# Shaping an antibody Fv against glutamyl-tRNA synthetase

## The starting interface

The starting design is an antibody Fv that sits against a largely helical piece of glutamyl-tRNA synthetase from Actinomycetes. All structures and outcomes described here are a model's predictions, plausible but untested by experiment.

Target sequence: MLDAALAALTSVTDWTAPLIEAALKDALIEGLALKPRKAFSPIRVAATGTTVSPPLFESLELLGRDRSMQRLRAARQLVGHA

Starting design: VH: QVQLQESGAEVMKPGASVKISCKATGYTFTEADIEWMKQRPGGGLEYIGEINPKYGDTYYNEKFKGKATFTADTSSNTAYMQLSSLTSEDSAVYYCARDYKLDTYWGQGTTLTVSS VL: DIELTQSPATLSVTPGDSVSLSCRASQSVSWALHWYQQKSHEPPRLLIKYASTLDSGIPSRFSGSGSGTDFTLSINSVETEDFGMYFCGQDMIMPQTFGGGTKLEIK

This is the structural model for those sequences.
Amino acid sequence: MLDAALAALTSVTDWTAPLIEAALKDALIEGLALKPRKAFSPIRVAATGTTVSPPLFESLELLGRDRSMQRLRAARQLVGHA
Amino acid sequence: QVQLQESGAEVMKPGASVKISCKATGYTFTEADIEWMKQRPGGGLEYIGEINPKYGDTYYNEKFKGKATFTADTSSNTAYMQLSSLTSEDSAVYYCARDYKLDTYWGQGTTLTVSS
Amino acid sequence: DIELTQSPATLSVTPGDSVSLSCRASQSVSWALHWYQQKSHEPPRLLIKYASTLDSGIPSRFSGSGSGTDFTLSINSVETEDFGMYFCGQDMIMPQTFGGGTKLEIK
Repeated sequence: MLDAALAALTSVTDWTAPLIEAALKDALIEGLALKPRKAFSPIRVAATGTTVSPPLFESLELLGRDRSMQRLRAARQLVGHA
Repeated sequence: QVQLQESGAEVMKPGASVKISCKATGYTFTEADIEWMKQRPGGGLEYIGEINPKYGDTYYNEKFKGKATFTADTSSNTAYMQLSSLTSEDSAVYYCARDYKLDTYWGQGTTLTVSS
Repeated sequence: DIELTQSPATLSVTPGDSVSLSCRASQSVSWALHWYQQKSHEPPRLLIKYASTLDSGIPSRFSGSGSGTDFTLSINSVETEDFGMYFCGQDMIMPQTFGGGTKLEIK
């Protein structure tokens, strides 16, 4: 799941909340048929450190591409997925 | 034809514990999480939490931590919810549900009445 | 937790009327809002998923719209089998939460 999120976010051209949202929805909800609460909860924890936070996509926008990607990659390492 | 068959209605005294079962048929039990919901008379639905039957991972809504405990038995394709230290506030209909991709299937509900 | 506020609490109509039910979220749930119908002594039935997509087998007189915090379920030409309770539920943020419901009843 985090691998799919990282791949989708790599292709986002402008780091804005709407484009981040569209990329994640397409990859995780439509592509992997995941429920939103389950798809986004690990991303929310990785990016913000909590499961209860401001809107995720706006948070990723404010955090910026580099820091967002860094945190997601770090969380993937802890889970140990390829 | 997915089916979730819940155990029958229960009448319990305050302070007791009860274990509600949810037997799954018509799909591979380990491929989907089992969710549990509470509905009090005249009230809306409350999400209690869920269990992943394959790995046993659980999530509990904070409101129900210490109240509800989930287990799953893959040999019988049955999920269980135990409710402890029952009070009249636990009187409700309890549903198990399975979310699989784009589909959601609900059990028929188990009515719990807690009375002295 | 995301609070979902449904209005009105009760909606009394005659078969053939068209109606709209409102669901408002305390913060954005984007498009992850579902609508359920529940008749007496039955489990809820999914009607609309992801704000606007009809679930399989749901009559086309049902439709959903909205995004973010404001959502609407519309029923065009209510039929007698449509009376009952309607709930919205959000699936964006754990824990999943539901509205208090709107009762659709015969006038």

Residues are numbered sequentially along each chain. Binder residues carry the label VH or VL, and unlabelled residues belong to the target.

Arg37 forms salt bridges with VH Glu35, VH Glu50, VH Asp99 and VL Asp91, while Lys38 pairs with VH Asp33 and VH Glu50. Nearby, VL Trp31 hydrogen-bonds to Glu21 and lies against Lys25, Ile29, Pro36 and Phe40. CDR-H3 reaches Ala33 and Lys35 in a target loop.

## CDR-L3 and the residues facing Arg37

Round 1 makes the change VL p.Asp91Val. The aspartate rests against Arg37, forming both a salt bridge and a hydrogen bond between backbones. The change is predicted to weaken binding greatly. No reliable pose emerges, probably because valine cannot balance the arginine's charge.

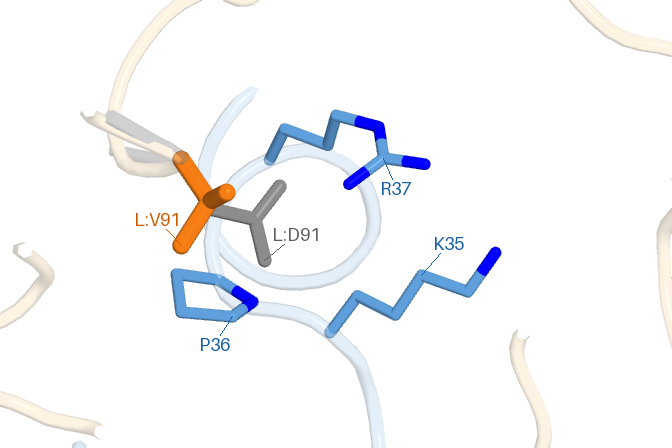
VL p.Asp91Val beside Lys35, Pro36 and Arg37, with the old side chain gray, the new one orange and target residues blue. Here and below, any dashes link polar atoms that lie close in one sampled model; the text goes by what most predictions agree on, which may be fewer bonds.

Round 2 combines VH p.Asp33Gly/p.Glu50Ile with VL p.Ile93Val. Both acids pair with Lys38, VH Glu50 also pairs with Arg37, and the isoleucine only grazes Arg37, Arg44 and Thr51. A large drop in affinity is expected, and the model cannot place the Fv with confidence. Removing the acids is the likeliest cause, though no change is tested separately.

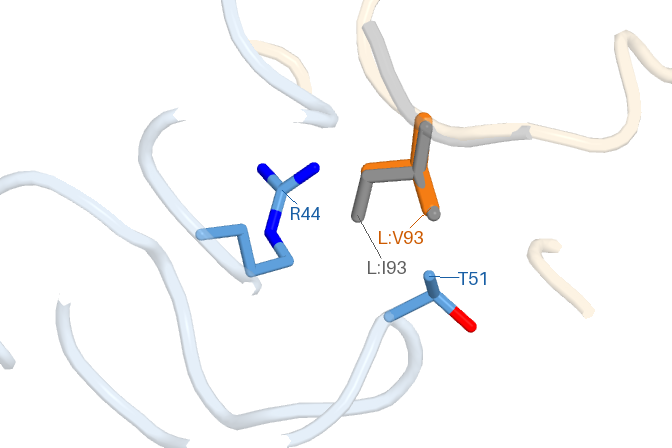
VL p.Ile93Val with Arg44 and Thr51.

Round 3 alters that lightly touching isoleucine alone, with VL p.Ile93Glu. Predicted affinity is about the same, and the change is not kept. The glutamate does form a salt bridge with Arg44, but at the interface's edge this may barely repay the cost of shedding water.

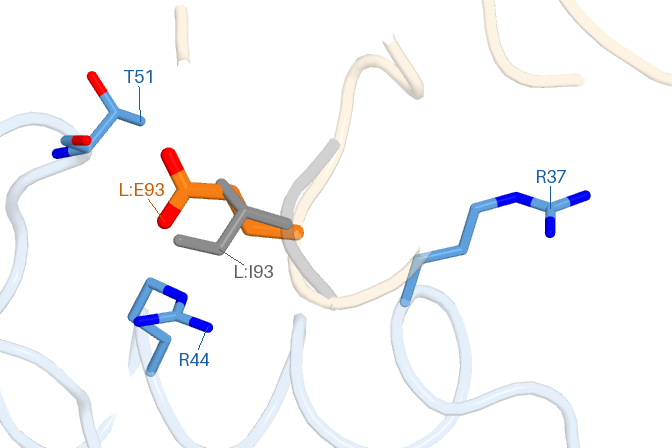
VL p.Ile93Glu with Arg37, Arg44 and Thr51.

In round 4, VL p.Asp91Ala replaces the acid paired with Arg37 by a small side chain. The complex is predicted to be strongly destabilized, and its pose is uncertain. Since alanine is unlikely to crowd anything, the missing charge is a better explanation than bulk.

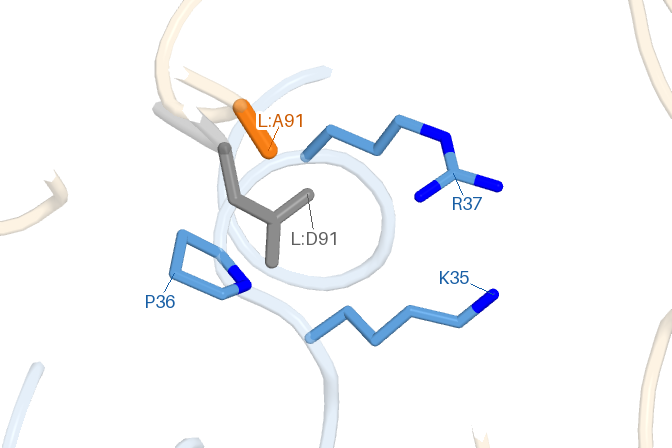
VL p.Asp91Ala with Lys35, Pro36 and Arg37.

Round 5 joins VH p.Asp99Pro to VL p.Ser30Asn/p.Asp91Gly. Both aspartates pair with Arg37, VH Asp99 also touches Lys35, and the serine brushes Glu21 and Phe57. Binding is predicted to be far weaker, with no dependable pose. Losing VL Asp91 could suffice, so little can be learned about the other changes.

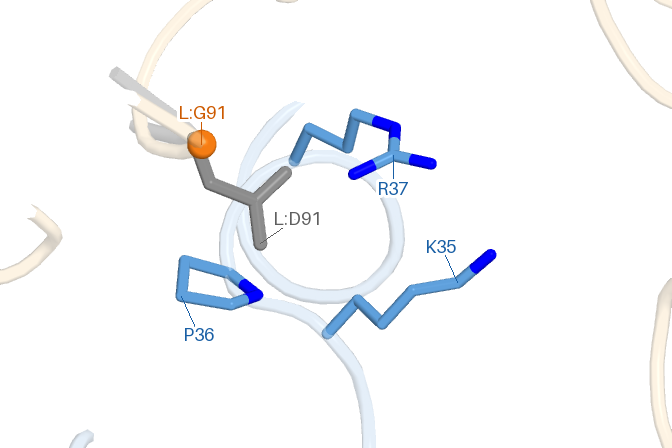
VL p.Asp91Gly with Lys35, Pro36 and Arg37.

## CDR-H3 and the rim of CDR-L3

Round 6 introduces VH p.Asp103Tyr, where the aspartate only skims Lys35. The change is expected to leave affinity essentially unaltered and is set aside. The tyrosine finds no lasting target contact, suggesting that neither side chain contributes much here.

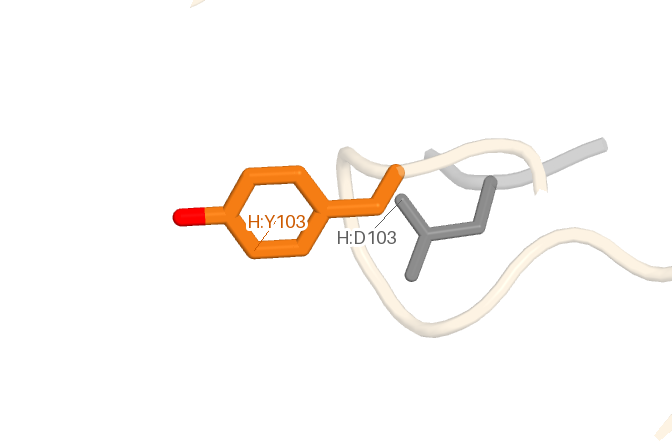
VH p.Asp103Tyr, with no target residue near enough to be drawn.

Round 7 brings together VH p.Thr104Asp and VL p.Met92Phe/p.Ile93Met. The threonine makes glancing contact with Lys35, the methionine lies against Phe40, and the isoleucine grazes Arg37, Arg44 and Thr51. The combination is predicted to weaken binding. Without a trustworthy pose, the contacts cannot show why.

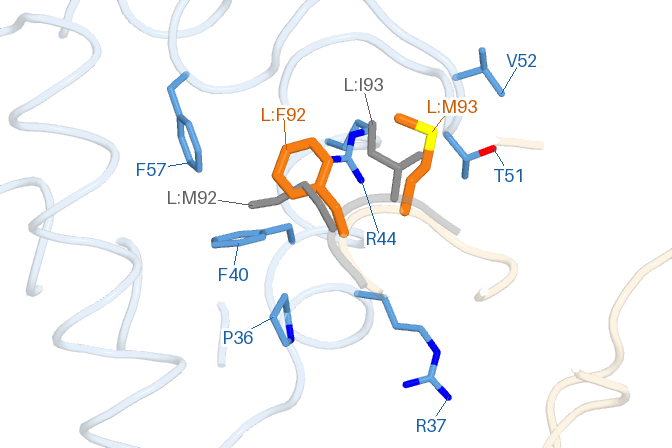
VL p.Met92Phe/p.Ile93Met amid target residues including Arg37, Phe40, Arg44 and Phe57.

Round 8 tests VL p.Met94Phe, at a methionine that leans on Arg37. This is expected to enhance affinity, and the variant becomes the best design so far. The phenylalanine covers Arg37, Lys38 and Ser41, its broad ring probably suiting the long hydrocarbon stems of the basic residues. Elsewhere, VH Asp103 gains a backbone hydrogen bond to Lys35, and VL Ile93 settles against Arg44.

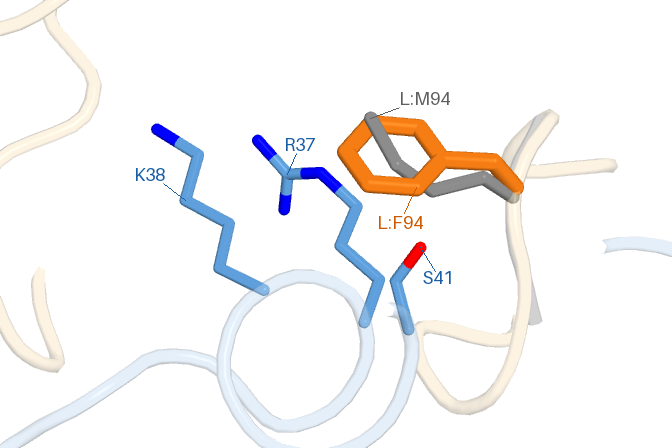
VL p.Met94Phe with Arg37, Lys38 and Ser41.

In round 9, VH p.Lys101Pro replaces a lysine that touches Ala33. The model predicts a sharp loss of stability for the complex. Proline makes no steady target contact, VH Leu102 shifts from Ala33 to Lys35, and VH Asp99 loses its salt bridges to Lys35 and Arg37. Although VH Glu35 and VH Asp103 now pair with Lys35, proline's constrained backbone seems to bend CDR-H3 into a poorer fit.

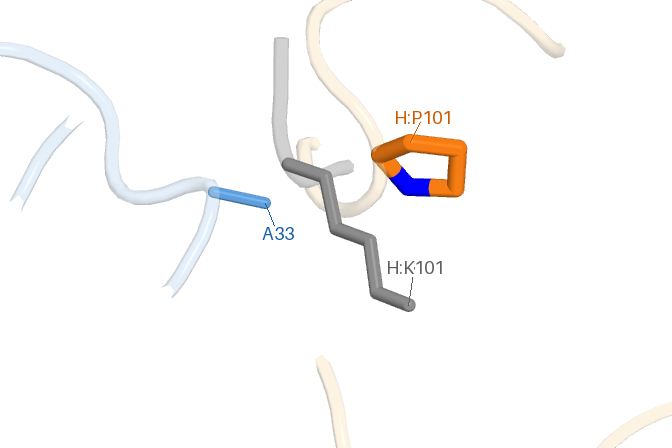
VH p.Lys101Pro with Ala33.

Round 10 makes VL p.Phe94Ser, exchanging the ring over Arg37, Lys38 and Ser41 for a short polar group. Affinity is expected to fall, so phenylalanine stays. Serine scarcely reaches Arg37, and the VH Asp103 hydrogen bond to Lys35 disappears, though VL Asp91 now touches that lysine. Together with round 8, this suggests that the position rewards broad coverage.

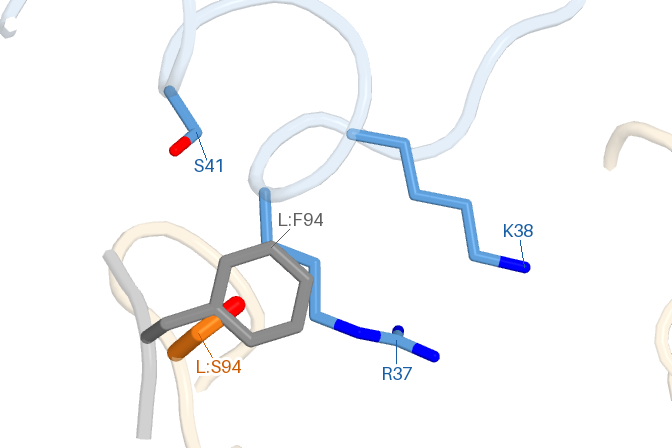
VL p.Phe94Ser with Arg37, Lys38 and Ser41.

## Charges around Lys35 and Arg37

Round 11 reverses the charge of the aspartate paired with Arg37, through VL p.Asp91Lys. Much weaker binding is predicted, and no convincing pose results. Beyond removing the salt bridge, lysine would likely repel the arginine.

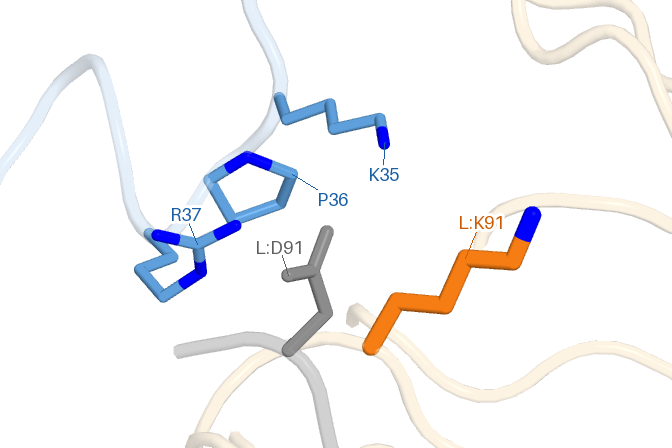
VL p.Asp91Lys with Lys35, Pro36 and Arg37.

Round 12 gives the same partner of Arg37 a similarly branched but nonpolar replacement, VL p.Asp91Leu. This is expected to reduce affinity severely, again leaving the pose unresolved. Shape apparently cannot stand in for the carboxylate.

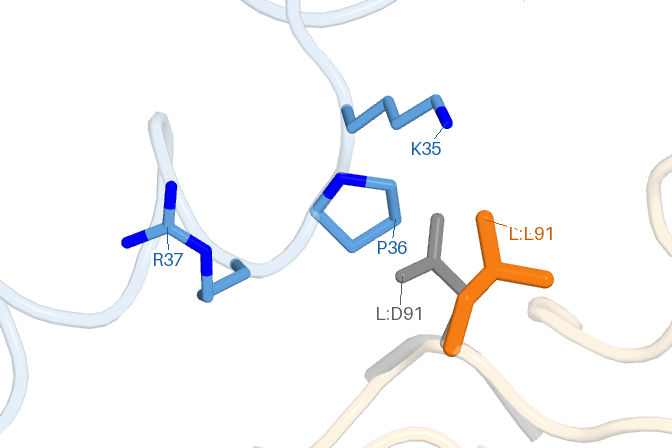
VL p.Asp91Leu with Lys35, Pro36 and Arg37.

Round 13 combines VH p.Tyr55Asn/p.Asp99Ser with VL p.Ile93Ala. The tyrosine has no steady target contact, the aspartate at this stage pairs with Lys35, Arg37 and Lys38, and the isoleucine rests on Arg44. Together the changes are predicted to stabilize the complex, and all are carried into the best design so far.

VH Ser99 hydrogen-bonds to Lys35, VH Asn55 stays clear of the target, and VL Ala93 only brushes Arg37 and Arg44. VH Lys101 gains a backbone hydrogen bond to Lys35, and VH Leu102 reaches Leu34. With other acids still serving Arg37, CDR-H3 may be freed to sit closer to the target loop, but no single change can be credited.

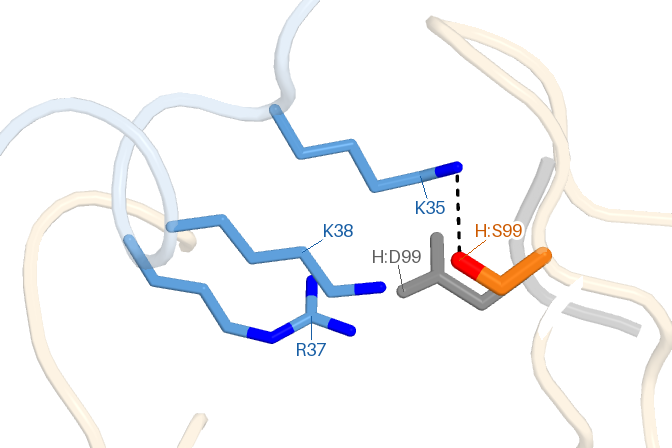
VH p.Asp99Ser with Lys35, Arg37 and Lys38.

## The surface around Pro36 and Phe40

Round 14 applies VL p.Met92Phe/p.Ala93Gln/p.Phe94Met. Beforehand, the methionine touches Phe40, the alanine grazes Arg37 and Arg44, and the phenylalanine spans Arg37, Lys38 and Ser41. The set is predicted to weaken binding substantially.

VL Phe92 reaches Phe57 as well as Phe40, VL Gln93 lies against Arg44 and hydrogen-bonds to it, and VL Ser30 gains a hydrogen bond to Glu21. VL Met94, however, touches only Arg37. Undoing round 8 probably contributes, and VL Phe92 also appeared in round 7, but these contacts do not explain so large a loss.

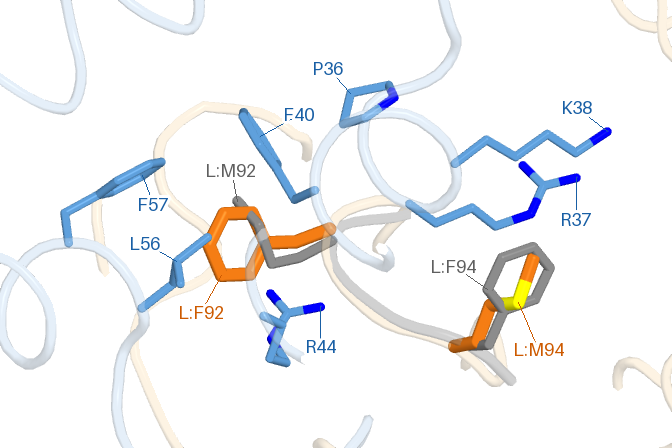
VL p.Met92Phe/p.Phe94Met among target residues including Arg37, Lys38, Phe40 and Phe57.

Round 15 pairs VH p.Tyr100Leu/p.Lys101Arg with VL p.Asp91Asn. The tyrosine skims Lys35, the lysine touches Ala33 and makes a backbone hydrogen bond to Lys35, and the aspartate engages Arg37. A steep reduction in affinity is expected.

VL Asn91 touches Pro36 and keeps the backbone hydrogen bond to Arg37, but has no salt bridge. VH Arg101 retains only the Ala33 contact, and VH Leu100 has no lasting one. VH Leu102 and VH Asp103 let go of the target loop, while VH Glu35 pairs with Lys35. The lost charge fits the earlier rounds at VL position 91, though the CDR-H3 changes may share responsibility.

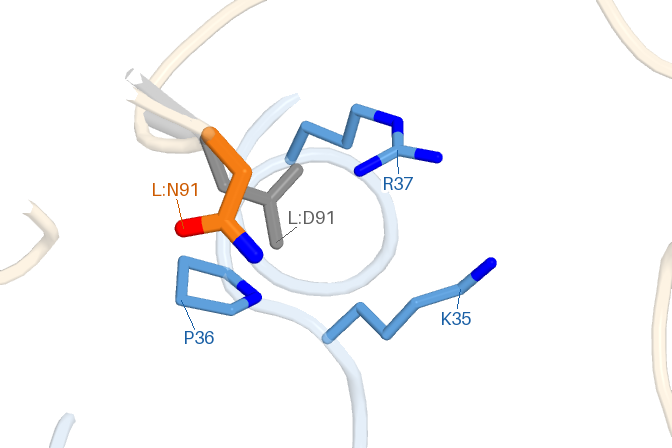
VL p.Asp91Asn with Lys35, Pro36 and Arg37.

Round 16 makes VL p.Tyr50Phe, removing the hydroxyl from a ring that rests on Pro36. The change is predicted to strengthen binding and is kept. Phenylalanine touches Ile29 as well as Pro36, probably because a wholly nonpolar ring nestles more easily into this hydrophobic patch.

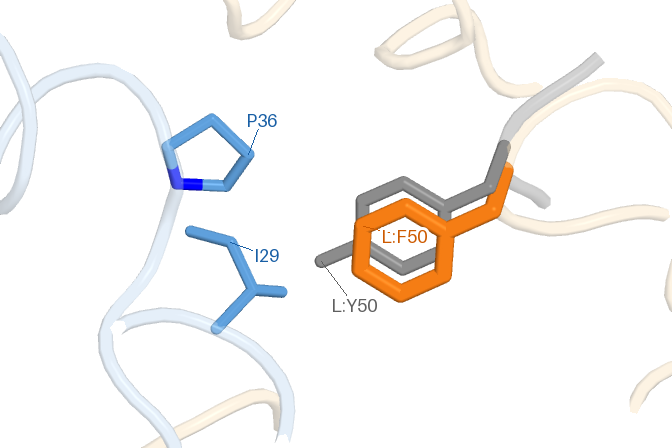
VL p.Tyr50Phe with Ile29 and Pro36.

## What this target wants

The best design overall carries VH p.Tyr55Asn/p.Asp99Ser and VL p.Tyr50Phe/p.Ile93Ala/p.Met94Phe. It is predicted to bind far more strongly than the starting design, with a confidently modelled interface.

Final design: VH: QVQLQESGAEVMKPGASVKISCKATGYTFTEADIEWMKQRPGGGLEYIGEINPKNGDTYYNEKFKGKATFTADTSSNTAYMQLSSLTSEDSAVYYCARSYKLDTYWGQGTTLTVSS VL: DIELTQSPATLSVTPGDSVSLSCRASQSVSWALHWYQQKSHEPPRLLIKFASTLDSGIPSRFSGSGSGTDFTLSINSVETEDFGMYFCGQDMAFPQTFGGGTKLEIK

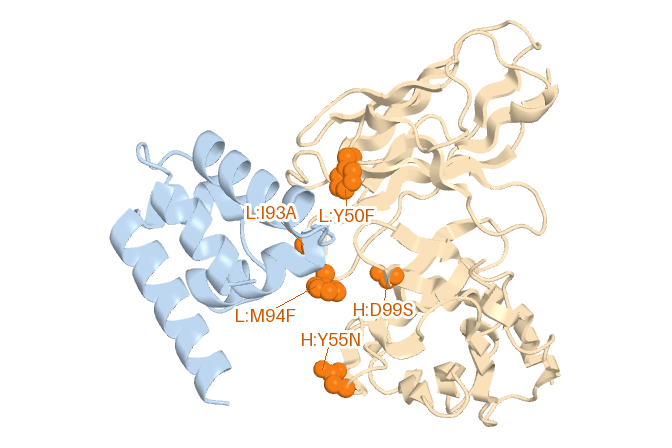
The whole final complex, with the target pale blue, the binder pale orange and side chains that differ from the start as orange spheres.

The predictions favor acids around Arg37 and Lys38, above all aspartate at VL position 91, where every variant with a replacement fares far worse. VH Asp33, VH Glu35 and VH Glu50 complete this cluster, although none is tested alone. Extra acid is not always useful: serine serves at VH position 99, and a salt bridge from VL position 93 to Arg44 brings no clear gain.

Around these charges, the model prefers phenylalanine at VL position 94, over Arg37, Lys38 and Ser41, and at VL position 50, against Ile29 and Pro36. VL Trp31 and VL Met92 remain against Phe40, while VH residues 101 to 103 follow the Ala33 to Lys35 loop through packing and backbone hydrogen bonds.

The predictions argue against removing the charge at VL position 91, shrinking VL Phe94 or placing proline at VH position 101. More tentatively, since they appear only in combinations, they also discourage phenylalanine at VL position 92 and the joint loss of VH Asp33 and VH Glu50.